A binder for this site has a mixed chemical problem to solve. The target, an ACB domain-containing protein from a viral metagenome, presents helices and loops on which leucines and tyrosines lie among charged side chains. The binder, a nanobody, must cover greasy surface without leaving polar groups buried and unpaired.

Target sequence: MELNLEQQFQDYVALIKTKDPLPSDSDLLILYGLYKQSTQGDCNTPQPWSIQLAARARWDAWYKNYGMDRNVAMEKYIEKVNELMDEQNGGQ

Starting nanobody: EVKLVESGGGLVQPGGSLRLSCAASGSTYKLVEMGWYRQTPGKQRDLVADISYSRSKNYGDSVKGRFTISRDNTKNTVYLQMNSLKPEDTAVYYCYGLLIDSDEYWGQGTQVTVSS

Structure prediction before any mutation:
């Protein structure tokens, strides 16, 4: 049974939520940016004020992928989750 | 599937203290971020404080030095200790929480009123 890209993406979204320990803060931002690009496309909200450091970091991570095709973002998200899960499991 | 339940709001005199709590229930997933925003009528919600799962903290400028955020990761609960309260701190305080994939959860809000 072959999975289409969107189904595979959703399976990996569910998979990363089980990761223990949590990914590093920088990896969380990478995942967030790719997730938002995959699900909502190009960043279309105002940049949060600098006082909102966490929200602004997430917005910046999303905006960083501006112009990336949705399917490319899904593929990169899946690759990133694989890297993180493989590092936890020793690389095989 | 996550529900946030706030408590600890109320009426207090200027210079007083309150402690807000917000417990997440309905999920065993770790919340990568929890925090508090506040809103007065006719204004946007303003960041009060946030705290990551690793306990990295951030505060709004108007509350820094007076408010302290903390969390208990075993209970998925965030706390806000509010000291030296001023009339300007009067607002509805909203708890929020975030899962890995930007699923934001918000509490229904708790009223804090600082008045003589």
């Amino acid at each position: 049974m072959e999975l289409n890209l969107e189904q595979q993406f959703q399976d990996y979204v569910a998979l990363i939520k089980t990761k223990d320990p949590l990914p590093s803060d920088s990896d969380l931002l990478i995942l967030y940016g790719l997730y938002k690009q995959s699900t909502q496309g190009d960043c279309n909200t105002p940049q949060p004020w600098s006082i909102q450091l966490a929200a602004r970091a997430r917005w910046d991570a999303w905006y960083k992928n501006y112009g990336m095709d949705r399917n490319v973002a899904m593929e990169k998200y899946i690759e990133k989750v694989n890297e993180l899960m493989d590092e936890q499991n020793g690389g095989q | 599937e996550v529900k946030l339940v706030e408590s600890g709001g109320g009426l207090v005199q200027p210079g007083g203290s309150l402690r807000l709590s917000c417990a997440a229930s309905g999920s065993t997933y770790k919340l990568v971020e929890m925090g508090w925003y506040r809103q007065t009528p006719g204004k946007q919600r303003d960041l009060v404080a946030d705290i990551s799962y690793s306990r990295s903290k951030n505060y709004g400028d108007s509350v820094k030095g007076r408010f302290t955020i903390s969390r208990d990761n075993t209970k998925n609960t965030v706390y806000l200790q509010m000291n030296s309260l001023k009339p300007e701190d009067t607002a509805v305080y909203y708890c929020y929480g975030l899962l890995i994939d930007s699923d934001e959860y918000w509490g229904q809000g708790t009223q804090v009123t600082v008045s003589s």

Residues are numbered sequentially along each chain, not by an antibody convention. Every complex here is a computed model, and every binding outcome is a prediction drawn from such models, not a measurement.

Q: The nanobody's E33, in CDR1, forms a salt bridge with the target's R58. What happens when the first trial reverses its charge with E33R?

A: The replacement is predicted to be damaging. The model no longer settles on a reliable binding position, plausibly because the new arginine and the target's R58 repel each other.

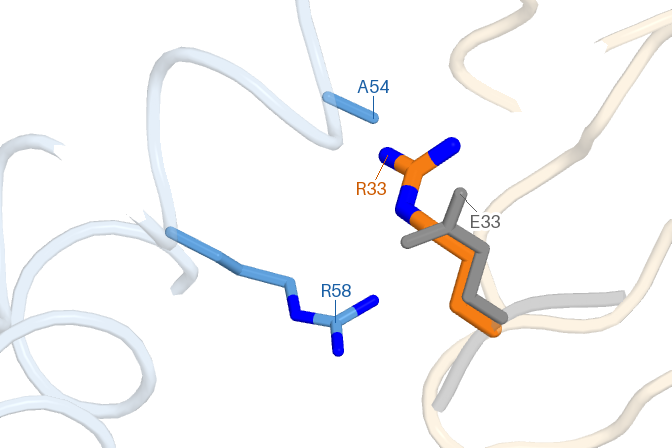
E33R is shown near target A54 and R58, with the old side chain gray, the new one orange and target residues blue. Each close-up shows one of several predicted models, with close polar atoms joined by dashes; the discussion ignores those that don't recur across predictions.

Q: In the starting nanobody, Y29 lies against target K17, V32 against target L22 and L28, and D101 of CDR3 against target Y35 while hydrogen bonding to Y77. How do Y29Q, V32D and D101N fare together?

A: They score below the start, and the docking becomes uncertain. Placing a charge beside the target's leucines may be costly, but this trial cannot separate the replacements.

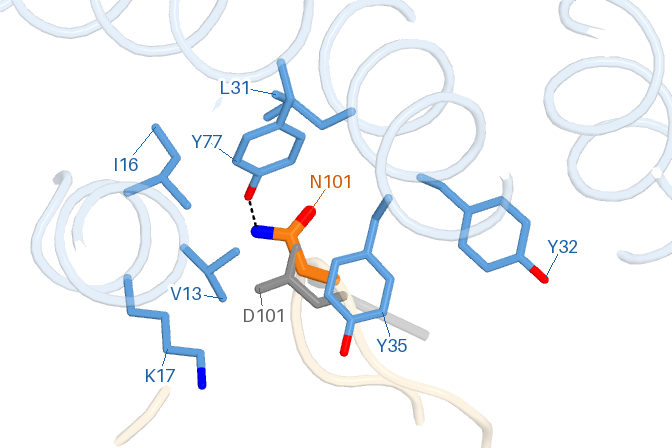
D101N is shown among target residues including V13, Y35 and Y77.

Q: The nanobody's S54, in CDR2, only grazes target D25, and its L98, in CDR3, rests on target R58. What if S54H and L98W accompany D101N, at the position facing target Y35 and Y77?

A: The combination is expected to enhance affinity and becomes the best design so far. H54 lies along target P23, S24 and D25 and hydrogen bonds to the backbone of L22 and P23. W98 spans target Y32 and R58, while N101 keeps the aspartate's contacts and also reaches target V13.

Elsewhere, the nanobody's S52 gains a hydrogen bond to target D25 and its E104 a salt bridge with R58, though its V32 leaves L22. The larger rings probably cover the surface more fully, but no single replacement can claim the gain.

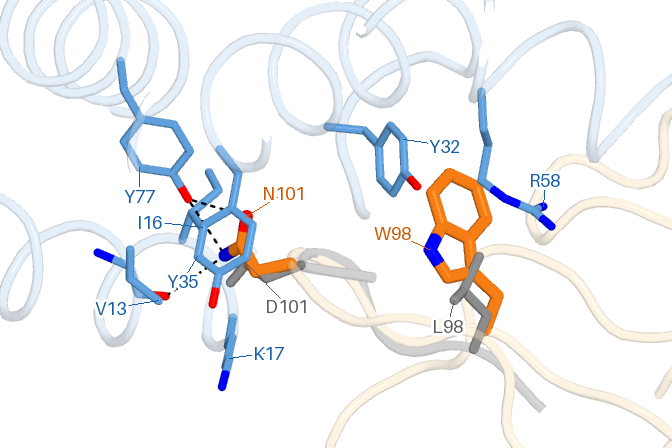
D101N and L98W are shown with target residues including V13, Y32, Y35, R58 and Y77.

Q: In CDR2, S52 now bonds to target D25, Y53 sits against target L22, and S56 brushes D25. What comes of S52G, Y53K and S56A?

A: This set is predicted to be deleterious, and no dependable complex emerges. Losing both a hydrogen-bonding hydroxyl and an aromatic ring may leave the loop too little to hold on with.

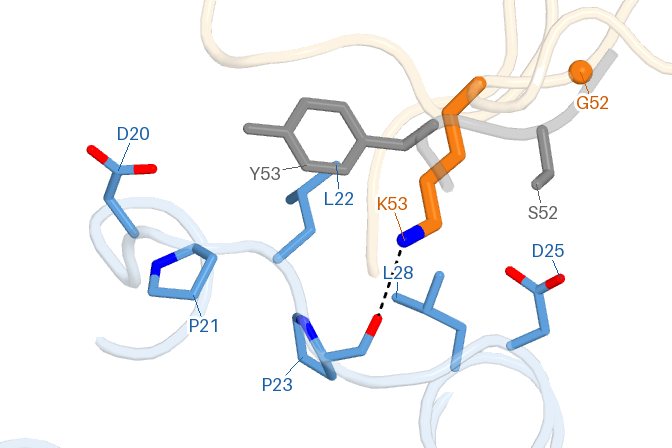
Y53K and S52G are shown by target residues including L22, P23 and D25.

Q: Return to the nanobody's E33 and its salt bridge with target R58. What does E33L do?

A: It scores above the best design so far and is carried forward. L33 makes only glancing contact with target A54 and R58. However, the nanobody's Y96 now hydrogen bonds to R58 and its D103 pairs with target K17, while its K30 loses a salt bridge with target D20. A neutral residue may let R58 settle among other partners, without the repulsion that arginine would bring.

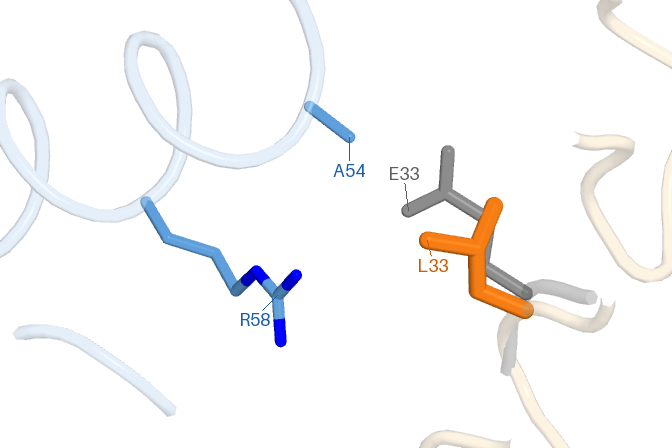
E33L is shown beside target A54 and R58.

Q: The nanobody's S52 hydrogen bonds to target D25. How does a positive charge, S52R, fare next to that acid?

A: It is expected to reduce affinity. R52 forms no salt bridge and merely skims target D25 and A54, and the nanobody's N58 loses its contact with target L53. Arginine is probably too long for a spot where serine already reaches its partner.

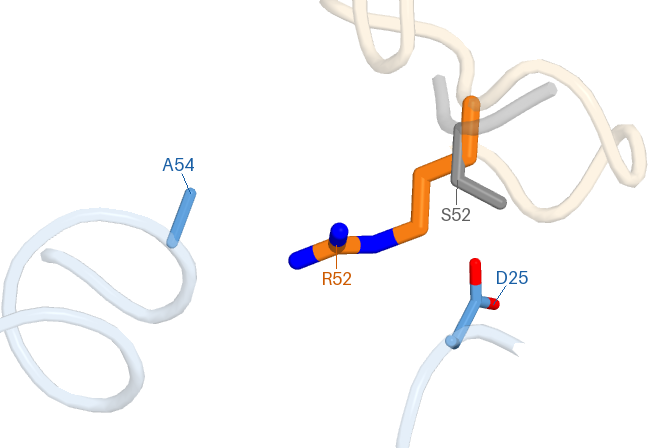
S52R is shown near target D25 and A54.

Q: The nanobody's N101 nestles against target Y35 and Y77 and hydrogen bonds to the latter. What is the effect of N101W?

A: The design scores below the best so far. Tryptophan touches target V13, I16, K17 and Y35 but gives up Y77. Its neighbors suffer too: the nanobody's I100 leaves target I16, S102 leaves Y35, and D103 loses its bridge to K17. The bulky ring seems to displace CDR3.

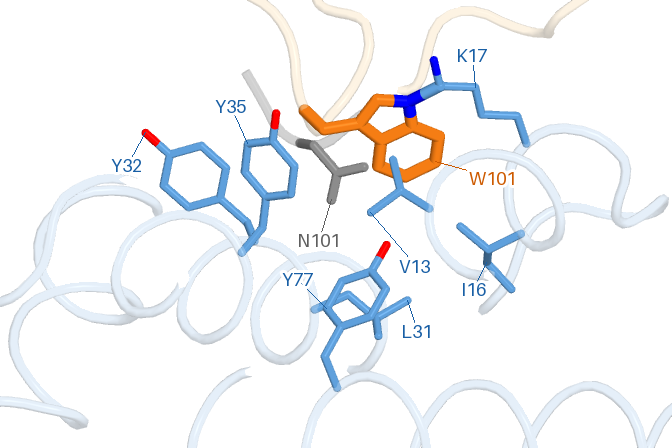
N101W is shown among target residues including V13, I16, K17, Y35 and Y77.

Q: E104, in CDR3, has a salt bridge with target R58. Does shortening it with E104D matter?

A: The replacement is predicted to be neutral and is not kept. D104 hardly reaches R58, so this bridge appears to contribute little, perhaps because the nanobody's Y96 and W98 already engage that arginine.

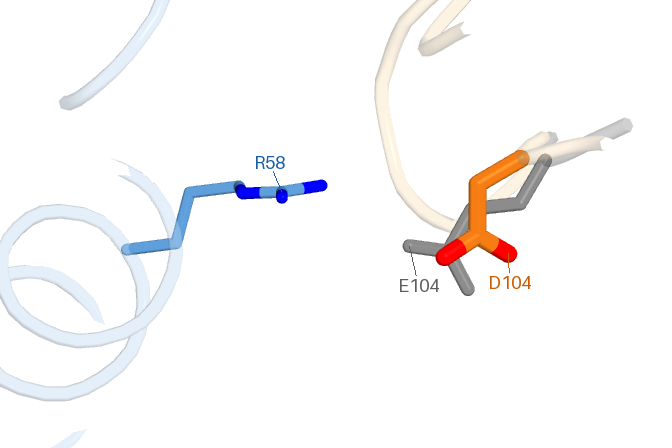
E104D is shown with target R58.

Q: The nanobody's V32 leans on target L28. What follows from V32P?

A: Proline is predicted to be tolerated, and valine stays. P32 contacts both target L22 and L28, yet the extra nonpolar contact brings no evident benefit.

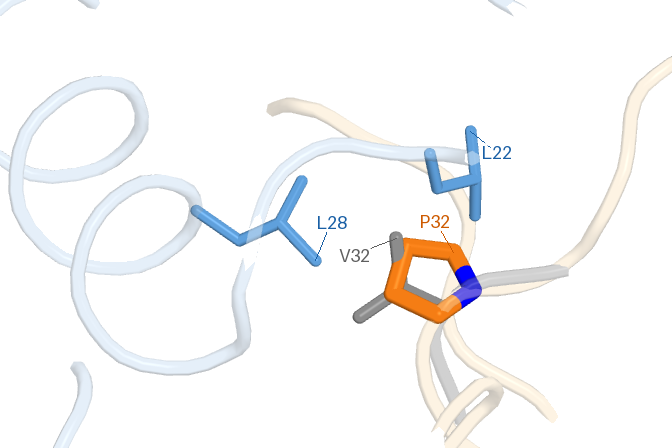
V32P is shown beside target L22 and L28.

Q: Consider again the nanobody's N101, which touches target Y35 and bonds to Y77. What about the smaller hydrophobic replacement N101I?

A: It is predicted to be damaging. I101 lies against target V13, K17 and Y35 but cannot hydrogen bond to Y77. Isoleucine and tryptophan both lose that bond, which suggests that nonpolar contact does not compensate for it.

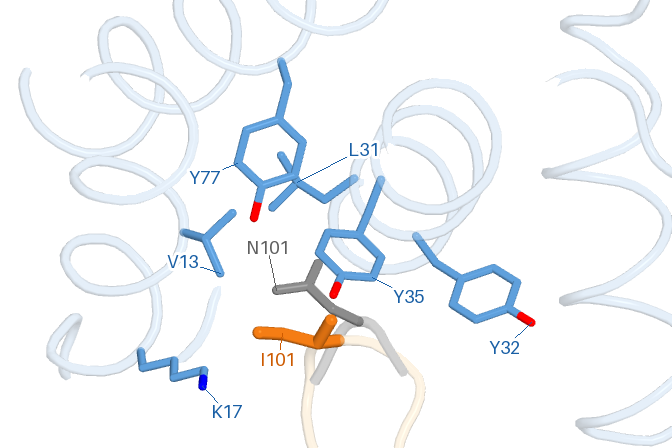
N101I is shown with target residues including V13, K17, Y35 and Y77.

Q: D50, in CDR2, only just meets target A54. What does D50I change?

A: The design scores about level with the best so far, which stands. I50 has no lasting contact with the target, so there seems to be little here to gain or lose.

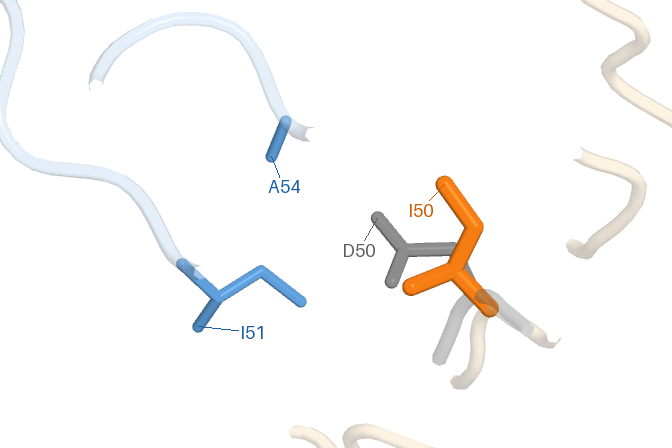
D50I is shown near target I51 and A54.

Q: The nanobody's V32 still rests on target L28. How does the small, polar V32S compare?

A: It scores far above the best design so far and takes its place. S32 only brushes target L22 and L28, but the nanobody's W98 now reaches L28, while its S102 leaves target Y35. Trimming the valine may make room for the tryptophan, something proline's ring might not do. The contacts alone do not account for so large a gain.

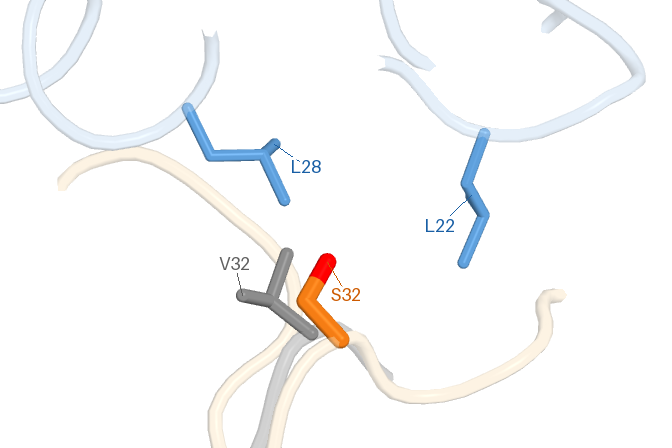
V32S is shown beside target L22 and L28.

Q: R55, in CDR2, makes no consistent contact with the target. What happens with R55G?

A: Predicted affinity is essentially unchanged, and the replacement is not adopted. Glycine also stays clear of the target. The neighboring H54 gains a hydrogen bond to the backbone of target L22, to no apparent advantage.

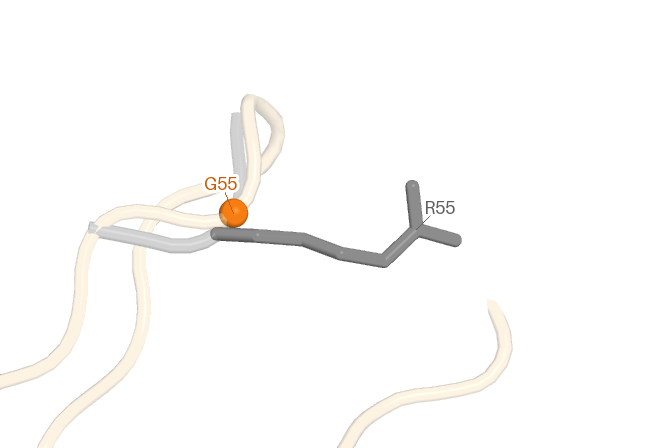
R55G is shown, with no target residue near enough to draw.

Q: The nanobody's L31 grazes target L22, its S52 bonds to D25, and its D103 pairs with K17. What do L31F, S52R and D103E do together?

A: They are predicted to be strongly deleterious. F31 still only grazes L22 and E103 keeps the bridge, but R52 trades the hydrogen bond for contact with target A54. Despite some new contacts nearby, the nanobody's Y96 loses target R58 and its W98 loses L28 and Y32. S52R, unfavorable alone, is a likely contributor, though the others may share the cost.

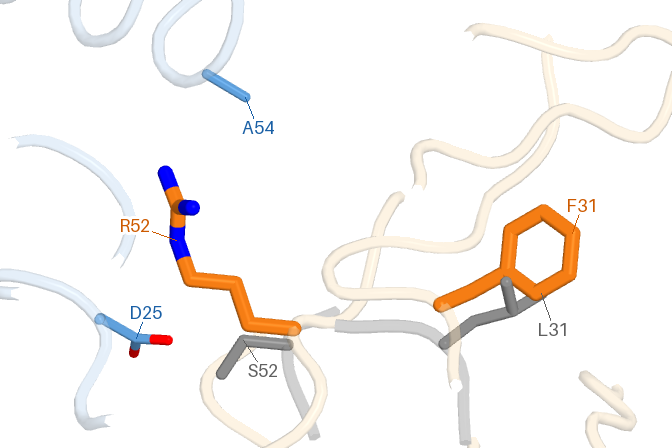
S52R and L31F are shown with target D25 and A54.

Q: K57, in CDR2, has no regular partner on the target. Does K57I make a difference?

A: It is predicted to be neutral, so lysine remains. Isoleucine finds no partner either, consistent with a position outside the interface.

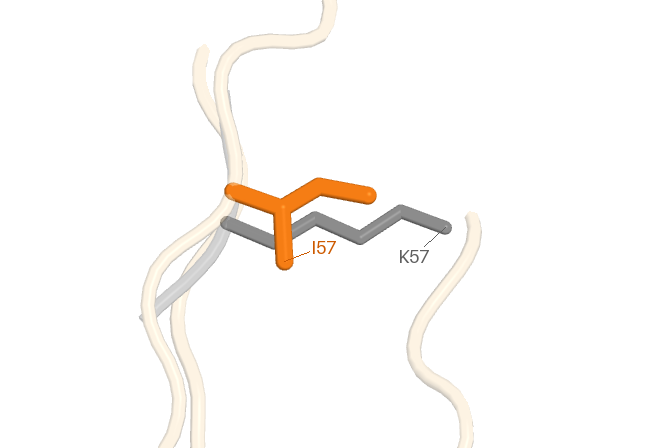
K57I is shown, with no target residue within drawing range.

Q: D103, in CDR3, forms a salt bridge with target K17. What is the result of D103G?

A: The replacement is expected to reduce affinity. G103 has no stable target contact, and the nanobody's W98 slips off target L28 while its N101 packs less well on Y77. New contacts from CDR1 and CDR2 do not make up for this. The bridge may help position CDR3, and glycine's flexibility could loosen the loop further.

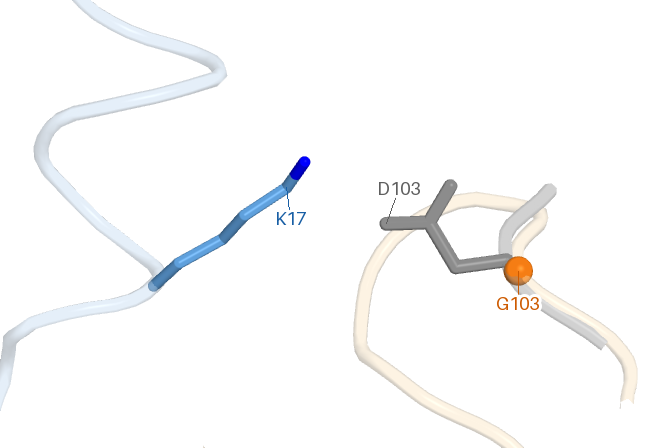
D103G is shown with target K17.

Q: The nanobody's Y29 also lies against target K17. What if Y29E puts an acid there?

A: The change is predicted to be tolerated but is not retained. E29 makes no persistent contact, even with the lysine. Apparently the tyrosine adds little, and a nearby opposite charge does not guarantee a salt bridge.

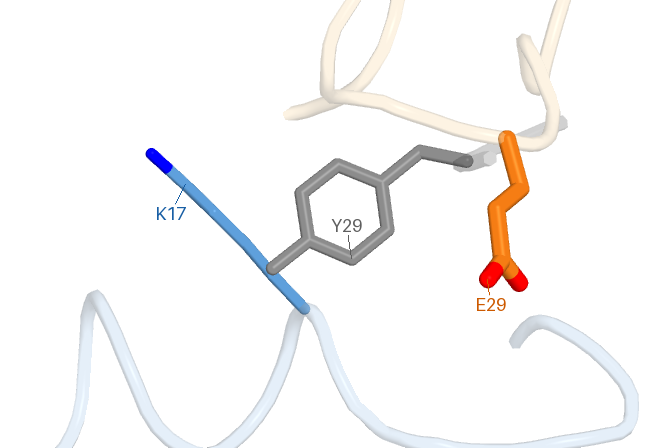
Y29E is shown with target K17.

Q: The nanobody's S52 bonds to target D25, its R55 has no steady partner, and its D103 pairs with K17. How do S52R, R55G and D103E fare as a group?

A: They score far below the best design so far. R52 presses on D25 without the hydrogen bond, G55 stays free, and E103 keeps its bridge. A few contacts appear elsewhere, but again the nanobody's Y96 loses target R58 and its W98 loses L28 and Y32. Both steep declines share S52R and D103E, suggesting that these longer side chains shift the fit, although D103E is never tested alone.

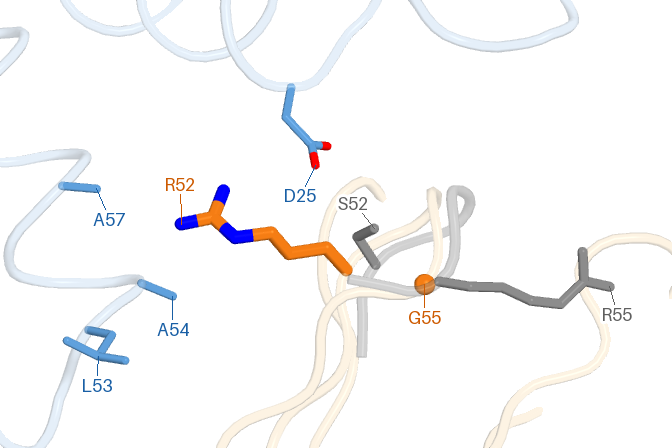
S52R and R55G are shown with target D25, L53, A54 and A57.

Q: The nanobody's S32 brushes target L22 and L28, its L99 skims K17, and its N101 touches Y35 and bonds to Y77. What do S32A, L99I and N101D bring?

A: Together they are predicted to be damaging. A32 makes the same light contacts, I99 settles against K17, and D101 preserves the asparagine's interactions, including the hydrogen bond. The contacts do not explain the decline. Burying a charge at position 101 or losing the hydroxyl at 32 could each play a part.

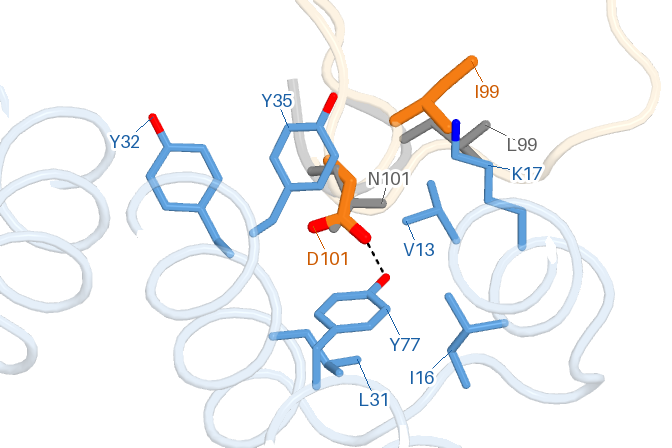
N101D and L99I are shown among target residues including K17, Y35 and Y77.

The best design overall carries V32S, E33L, S54H, L98W and D101N. It scores far above the start, and its interface is modeled with confidence.

Final nanobody: EVKLVESGGGLVQPGGSLRLSCAASGSTYKLSLMGWYRQTPGKQRDLVADISYHRSKNYGDSVKGRFTISRDNTKNTVYLQMNSLKPEDTAVYYCYGWLINSDEYWGQGTQVTVSS

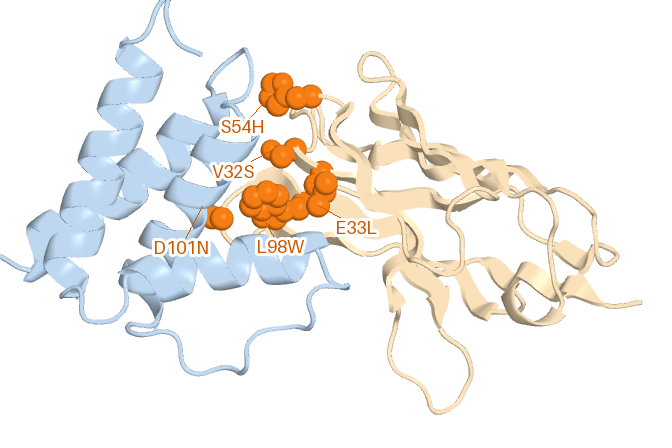
The final complex is shown with the target pale blue, the nanobody pale orange and the changed side chains as orange spheres.

What, then, does this target want? The predictions favor a CDR3 that combines nonpolar cover with well-placed polar groups. The nanobody's W98 spans target L28, Y32 and R58, and its I100 covers I16, K17 and L28. Around them, Y96 hydrogen bonds to target R58, a compact amide at 101 bonds to target Y77, and an aspartate at 103 pairs with target K17.

In CDR2, the favored design has a short hydrogen-bond donor at 52 for target D25, tyrosine at 53 against target L22, and histidine at 54 along the target's P23 to D25 stretch. The residues at 54, 98 and 101 arrive together, so their separate shares are uncertain. In CDR1, the predictions favor serine at 32 and uncharged leucine at 33, although neither touches the target much.

They disfavor arginine at 33 or 52, hydrophobic replacements at 101, and glycine at 103. The single replacements tried at nanobody positions 29, 50, 55, 57 and 104 make little predicted difference.